# Tuning a nanobody against an HK97 gp10 family phage protein

The surface this nanobody covered on its target, a bacterial HK97 gp10 family phage protein, combined an exposed strand near the N-terminus with a largely hydrophobic face formed by neighbouring helices. Nothing was measured in a lab, so every structure and effect described here is a computer prediction.

Target sequence: MAKSRLKIKIEGADDVLRAFDRFDKASRENLRSTVRKNANALRKAIKNRAPVDSGNLRDSIAAKYDKDGLGADVGPTKPKGSHAHLLEFGTVKMPARPFITPSAEEQRPKYLDDVRKAVKGAIP

Starting nanobody: QVQLVESGGGLVQAGGSLRLSCAASGRTSDILIIGWFRQAPGKEREIVGAISWSGGRTYYADSVRGRVTISRDYAQNTVYLQMNSLKPEDTAVYYCAAILMRFGIVVDDAEDNNYWGQGTQVTVSS

Predicted complex (target, then binder):
Amino acid sequence: MAKSRLKIKIEGADDVLRAFDRFDKASRENLRSTVRKNANALRKAIKNRAPVDSGNLRDSIAAKYDKDGLGADVGPTKPKGSHAHLLEFGTVKMPARPFITPSAEEQRPKYLDDVRKAVKGAIP
Amino acid sequence: QVQLVESGGGLVQAGGSLRLSCAASGRTSDILIIGWFRQAPGKEREIVGAISWSGGRTYYADSVRGRVTISRDYAQNTVYLQMNSLKPEDTAVYYCAAILMRFGIVVDDAEDNNYWGQGTQVTVSS
Repeated sequence: MAKSRLKIKIEGADDVLRAFDRFDKASRENLRSTVRKNANALRKAIKNRAPVDSGNLRDSIAAKYDKDGLGADVGPTKPKGSHAHLLEFGTVKMPARPFITPSAEEQRPKYLDDVRKAVKGAIP
Repeated sequence: QVQLVESGGGLVQAGGSLRLSCAASGRTSDILIIGWFRQAPGKEREIVGAISWSGGRTYYADSVRGRVTISRDYAQNTVYLQMNSLKPEDTAVYYCAAILMRFGIVVDDAEDNNYWGQGTQVTVSS
């Protein structure tokens, strides 16, 4: 089974990220803020789309942030959200009721646009 | 995955010019920033400059400011480093590197992303 959580992350080689961090701390803060904003929006979108009869699933939807603040995992958490993949993708006996994928499709262009804007001030 | 390949290095006399290329392939929509770096023998790798993938912002280190221009060819997914008024101190291996935006379902951590190109040697003679 594929994981049912979404990853938002700014990534690169350690040397590249360190150079970026040394020369523009404001830009790193802009990226952290952007990750938080988009992870929270994604969390809300997933919660809003979660089937109403799945209260434990809805309650399980969370955003977990990386220590550096440049990434987040968003989606159902165990144990309340353990059945998310069955709802998302369906089974031989149950049709799919997707709530994660459409939320991701909605948020992705917003995330990409926001991240690109966040670095405009980072590159002097 | 993203792949970066540098080209255009060589031997040039002081005061001369040289243009390096960084060709990107694969999932280039994931690219946020391309940076140019260099490493002279016995020294740490240092930033030369960077460009946003959109091409709207550029950055230049003080050591090269006024002598280099970074630009992008959107049709060929290539970033250029134009270097003018070259000095012997510019002798180094030049690398391009990427910062990537990731968004999607995490499938595994074994994704093979090459953040760096292989490097291209620039040698500036007196």

Numbering runs sequentially along each chain rather than by an antibody scheme, and residues belong to the binder unless labelled as the target's. Initially, CDR3 paired with the strand at target K7, K9 and E11, while CDR1, CDR2 and part of the framework lay against the helices. Each mutant was made from, and compared with, the best design so far, called the working design.

## 1. G55N, I99A, R102Y, A110P

Together, these substitutions were predicted to improve binding, and the mutant became the working design. In CDR3, R102 had formed a salt bridge with target E11. Y102 gave that up but kept the backbone hydrogen bond to target K9 and added contact with target K7, plausibly because an aromatic ring lies well against lysine's long side chain. N55 in CDR2 reached target K120, A99 retained little of isoleucine's hydrophobic packing, and P110 made no lasting contact. No single change could be credited.

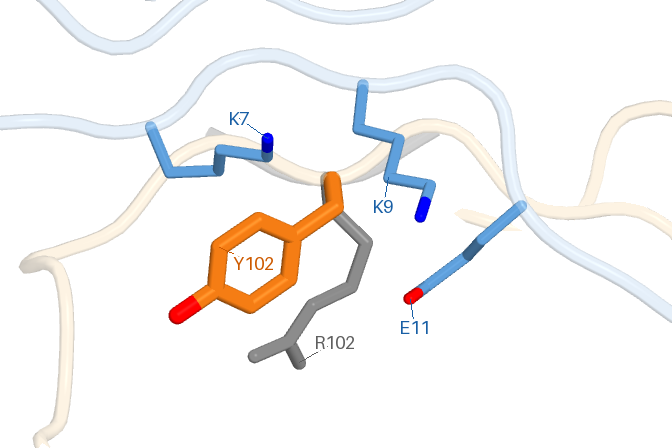
R102Y beside target K7, K9 and E11, with the old side chain gray, the new one orange and target residues blue. In every panel, a dashed line is a polar contact in that particular model; the text counts only contacts that most of the models share.

## 2. R57G, F103Y, G104D

This combination was predicted to impair binding severely and was dropped. F103 had occupied a pocket lined by target I8, L42, A104, Q107, R108 and Y111. Tyrosine hydrogen-bonded to the backbone of target A104 but lost target L42 and Q107, suggesting that the hydroxyl altered how the ring sat. D104 kept the backbone bond to target K7, while G57 in CDR2 lost arginine's hydrogen bond to target K120.

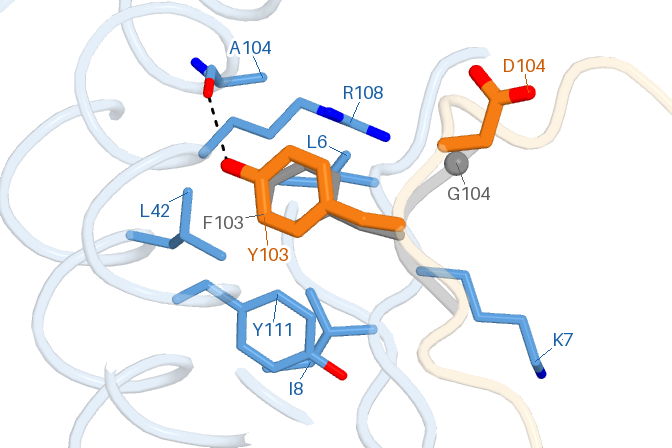
F103Y and G104D with target L6, K7, I8, L42, A104, R108 and Y111.

## 3. S52L, V107D, Y115L

Predicted binding improved with this set, which was carried into the working design. S52 in CDR2 had only grazed target V119, whereas leucine packed against both target F20 and V119, a sensible match for a hydrophobic patch. Nearby, A50 also gained contact with target F20. In CDR3, D107 picked up target A2, and L115 stayed against target E11 while losing tyrosine's hydrogen bond to it and contacts with target G12 and A13. Better helix packing may have outweighed those losses.

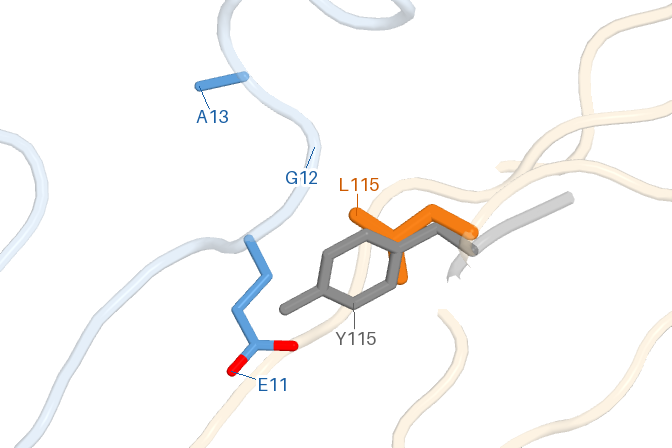
Y115L near target E11, G12 and A13.

## 4. L52V, A98K, L100P, D107F

These four were predicted to impair binding greatly, and none was kept. No reliable bound arrangement emerged, so the new contacts could not be read. One suspect was P100 in CDR3: L100 had shared a backbone hydrogen bond with target E11, and proline both lacks an amide hydrogen and fits strands poorly. K98 also put a long, charged side chain where alanine had sat near target V16.

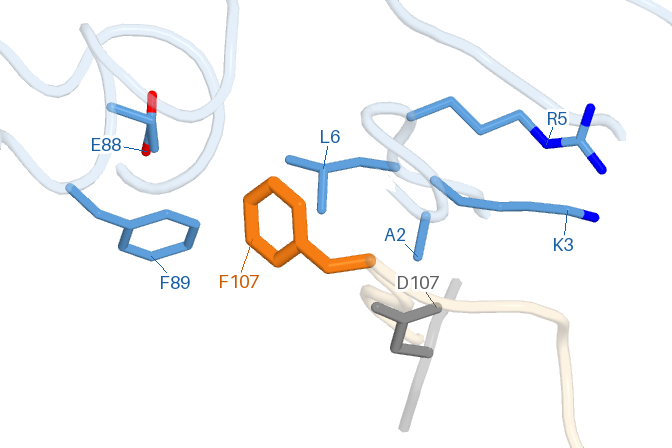
D107F with target A2, K3, R5, L6, E88 and F89.

## 5. R27V, Y59F, D109T

The mutant was predicted to impair binding, leaving the working design unchanged. D109 in CDR3 had formed a salt bridge with target K9, despite sitting near the like-charged target E11. Neutral threonine made only glancing contacts, so the lost charge pair was a plausible cost. F59 in CDR2 kept target F20 and F23 and added target A19, while V27 in CDR1 just brushed target R108.

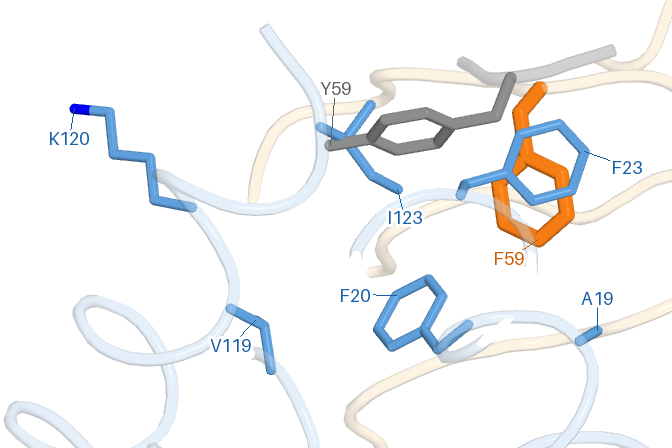
Y59F with target A19, F20, F23, V119, K120 and I123.

## 6. L32D, R57W, F103L

A large predicted impairment of binding ruled out this trio. The complex could not be modelled with confidence, leaving only the old contacts as clues. L32 in CDR1 had rested on target V115, R116 and V119, a mostly nonpolar spot where aspartate would probably be costly to bury. Leucine at 103 may have underfilled the pocket. R57 had been only marginally engaged.

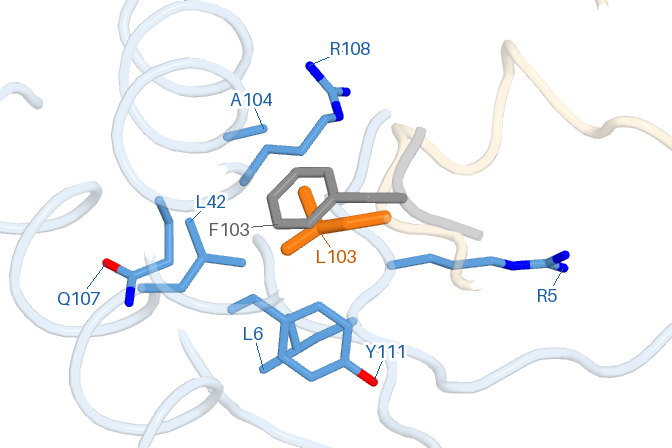
F103L with target R5, L6, L42, A104, Q107, R108 and Y111.

## 7. Y102F, F103N, D109S

Here too the substitutions were predicted to impair binding sharply and were discarded. The binder shifted, and CDR3 slipped along the strand. N103 left the pocket and formed a backbone bond with target K7, while F102 moved over to target A104, R108 and Y111, as though replacing the missing ring. S109 lost the salt bridge, and L32 came away from target V115 and V119. The rearrangement suggested that this pocket attracts an aromatic side chain.

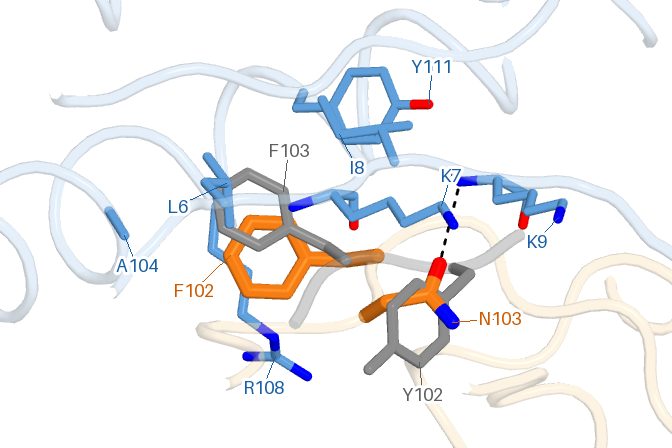
F103N and Y102F with target L6, K7, I8, K9, A104, R108 and Y111.

## 8. L32S, R57E, G104R, D107G

Binding was predicted to be heavily impaired, so the working design stood. Small, polar S32 lost leucine's helix contacts, G107 lost target A2, and E57 only skimmed target K120. R104 kept the backbone bond to target K7, but the binder moved, and M101 lost target L112. Removing hydrophobic bulk at 32 may have loosened the hold on that helix.

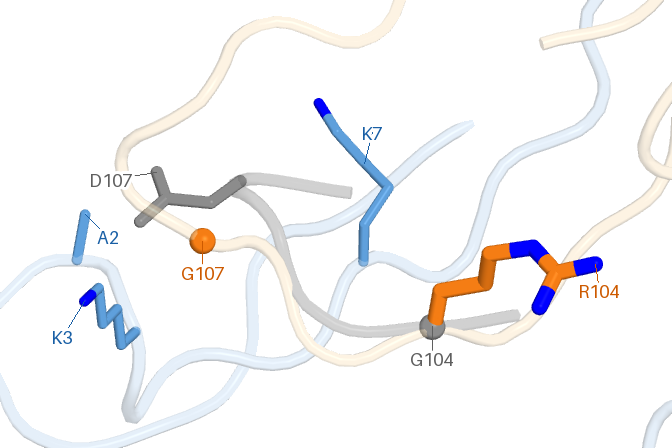
G104R and D107G near target A2, K3 and K7.

## 9. S54I, Y59W, Y102D

This mutant was predicted to impair binding and was set aside. D102 preserved the backbone bond to target K9, but lost target K7 and placed a negative charge near target E11, where repulsion was likely. The larger W59 traded target F20 for target R22, and A50 lost target F20 too. I54 in CDR2 touched target R116, just as serine had.

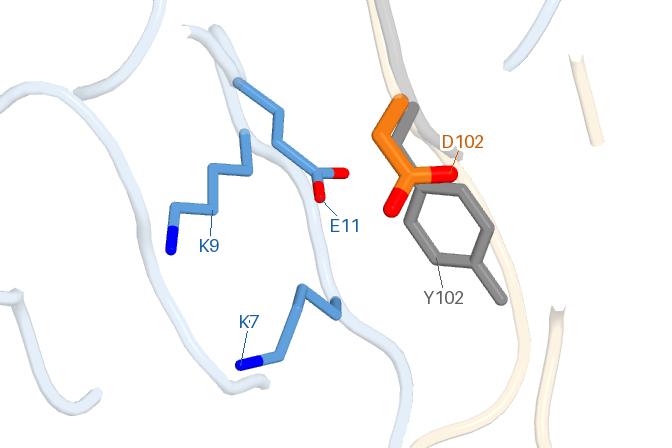
Y102D beside target K7, K9 and E11.

## 10. L100M, M101E, P110N

The prediction for these CDR3 substitutions was impaired binding, and they were not retained. M101 had packed against target L112, V115 and R116. Glutamate formed a salt bridge with target R108 and touched target Y111 and L112, but left the other two. The new charge pair may not have repaid the lost hydrophobic packing. M100 maintained the backbone bond to target E11, and N110 had no persistent partner.

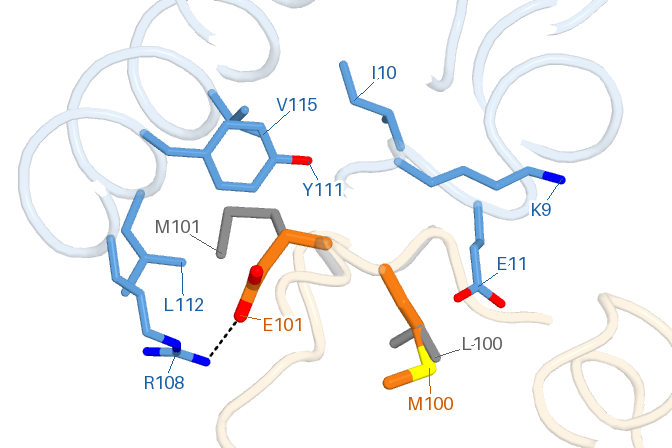
M101E and L100M with target K9, I10, E11, R108, Y111, L112 and V115.

## 11. I33V, Y102F, D107P, D109N

These changes were predicted to impair binding markedly and were rejected. The binder shifted, with the backbone bond at 102 moving from target K9 to target K7. Neither P107 nor N109 held a contact, and the shorter V33 in CDR1 lost target V16. Mutant 7 had also slipped after losing both Y102 and D109, hinting that one or both helped align the strands.

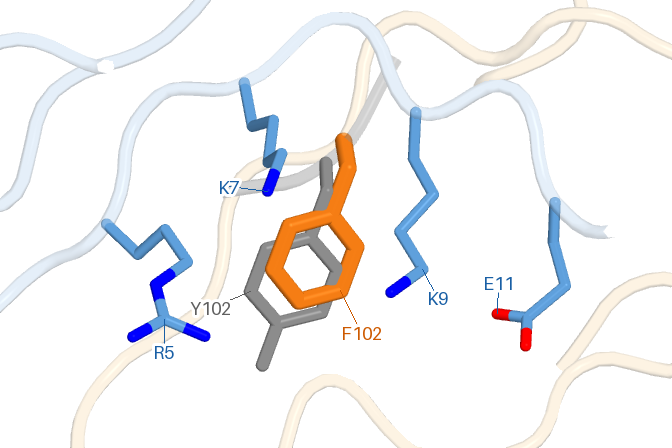
Y102F with target R5, K7, K9 and E11.

## 12. N55G, Y102R, D107P

Two reversions plus a proline were predicted to impair binding, so the working design stayed. R102 recovered its salt bridge with target E11 but lost target K7, and P107 gave up target A2. Position 55 had no stable contact either way. Farther off, F37, I47 and A50 lost target A19, F23 and F20, respectively. This fitted a preference for tyrosine at 102, though the other substitutions prevented a clean comparison.

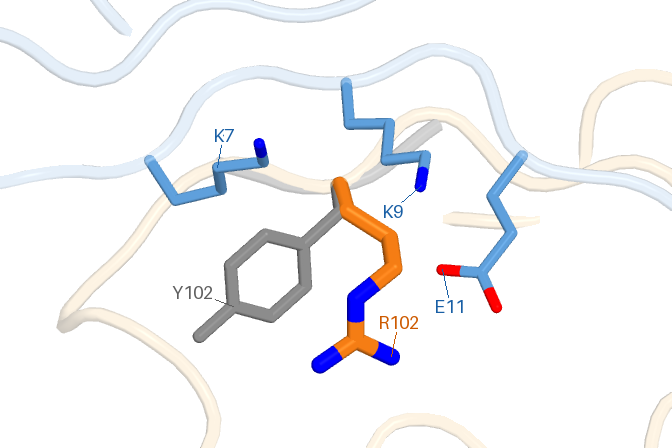
Y102R beside target K7, K9 and E11.

## 13. L52V, R57E, L100Y

Predicted binding was impaired, and this set was not adopted. V52 lost target F20 and scarcely reached target V119, much like the original serine, suggesting that leucine's length mattered. Y100 kept the backbone bond to target E11 and added packing there, but N113 lost its hydrogen bond to that residue. E57 remained peripheral.

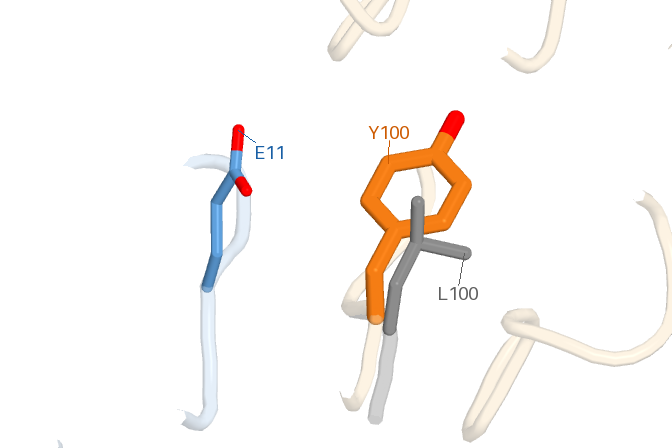
L100Y next to target E11.

## 14. S29A, L100I, G104L, V106E

The four substitutions were predicted to impair binding and went no further. V106 in CDR3 had extended the strand pairing with a backbone bond to target R5, while packing along target R5, L6 and K7. Glutamate lost nearly all of this despite the positive charges nearby, perhaps because valine favors strand geometry. I100 and L104 preserved their backbone bonds, and A29 in CDR1 changed little.

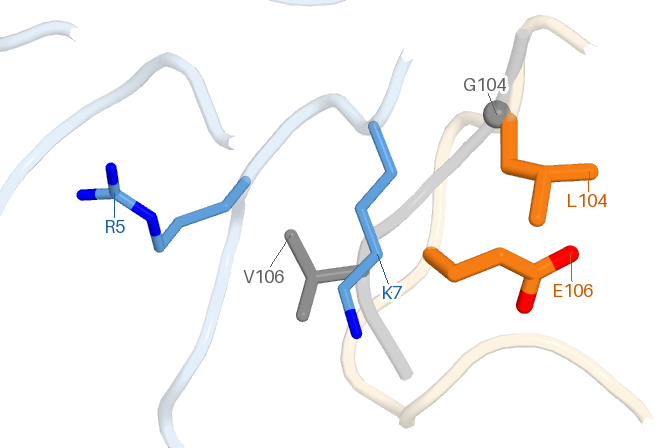
V106E and G104L near target R5 and K7, with the old binder laid onto the new pose.

## 15. L32Y, S54D, Y59E

This combination was predicted to impair binding and was not taken forward. Y32 kept target V115 and V119, reached target I10 and L31, and hydrogen-bonded to the backbone of target V115. D54 gained a salt bridge with target R116. However, E59 lost target F20, and I47 lost target F23. Putting a charge against that aromatic patch may have outweighed the gains.

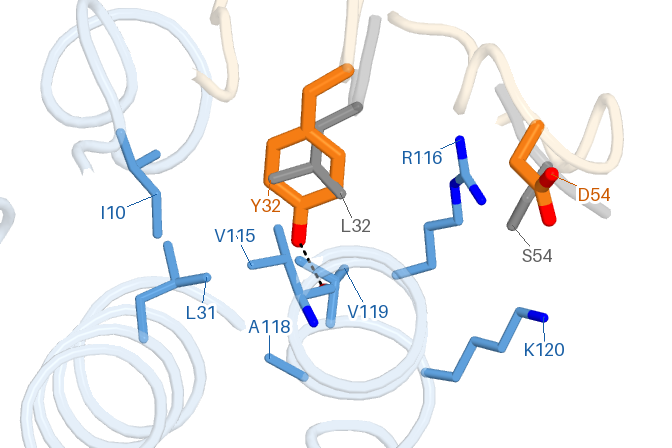
L32Y and S54D with target I10, L31, V115, R116, A118, V119 and K120.

## What this target wants from a binder

The best design overall was mutant 3, carrying S52L, G55N, I99A, R102Y, V107D, A110P and Y115L. Its interface was confidently modelled, and it was predicted to bind far better than the starting nanobody.

Final nanobody: QVQLVESGGGLVQAGGSLRLSCAASGRTSDILIIGWFRQAPGKEREIVGAILWSNGRTYYADSVRGRVTISRDYAQNTVYLQMNSLKPEDTAVYYCAAALMYFGIVDDDPEDNNLWGQGTQVTVSS

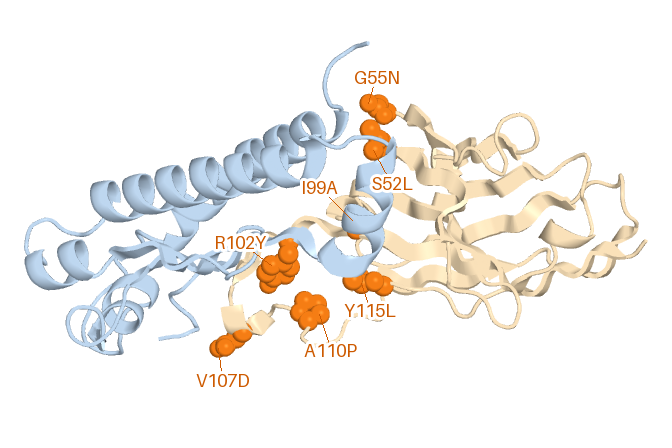
The final complex, with the target pale blue, the binder pale orange and side chains that differ from the start as orange spheres.

Because substitutions always came in groups, each individual preference is an inference. The predictions favor a CDR3 that pairs with the target strand through the backbones of 100, 102, 104 and 106, with tyrosine at 102, glycine at 104, valine at 106 and aspartate at 109 opposite target K9. They also favor phenylalanine in the pocket at 103, where every replacement came with a large predicted impairment.

On the helices, the predictions favor hydrophobic coverage: L32 and M101 against target V115 and its neighbours, L52 spanning target F20 and V119, and I33, Y59 and framework F37 and I47 over target V16, A19, F20 and F23. They argue against proline at 100, shorter side chains at 52, charges at 32, 59 or 101, and giving up nonpolar packing to gain a salt bridge.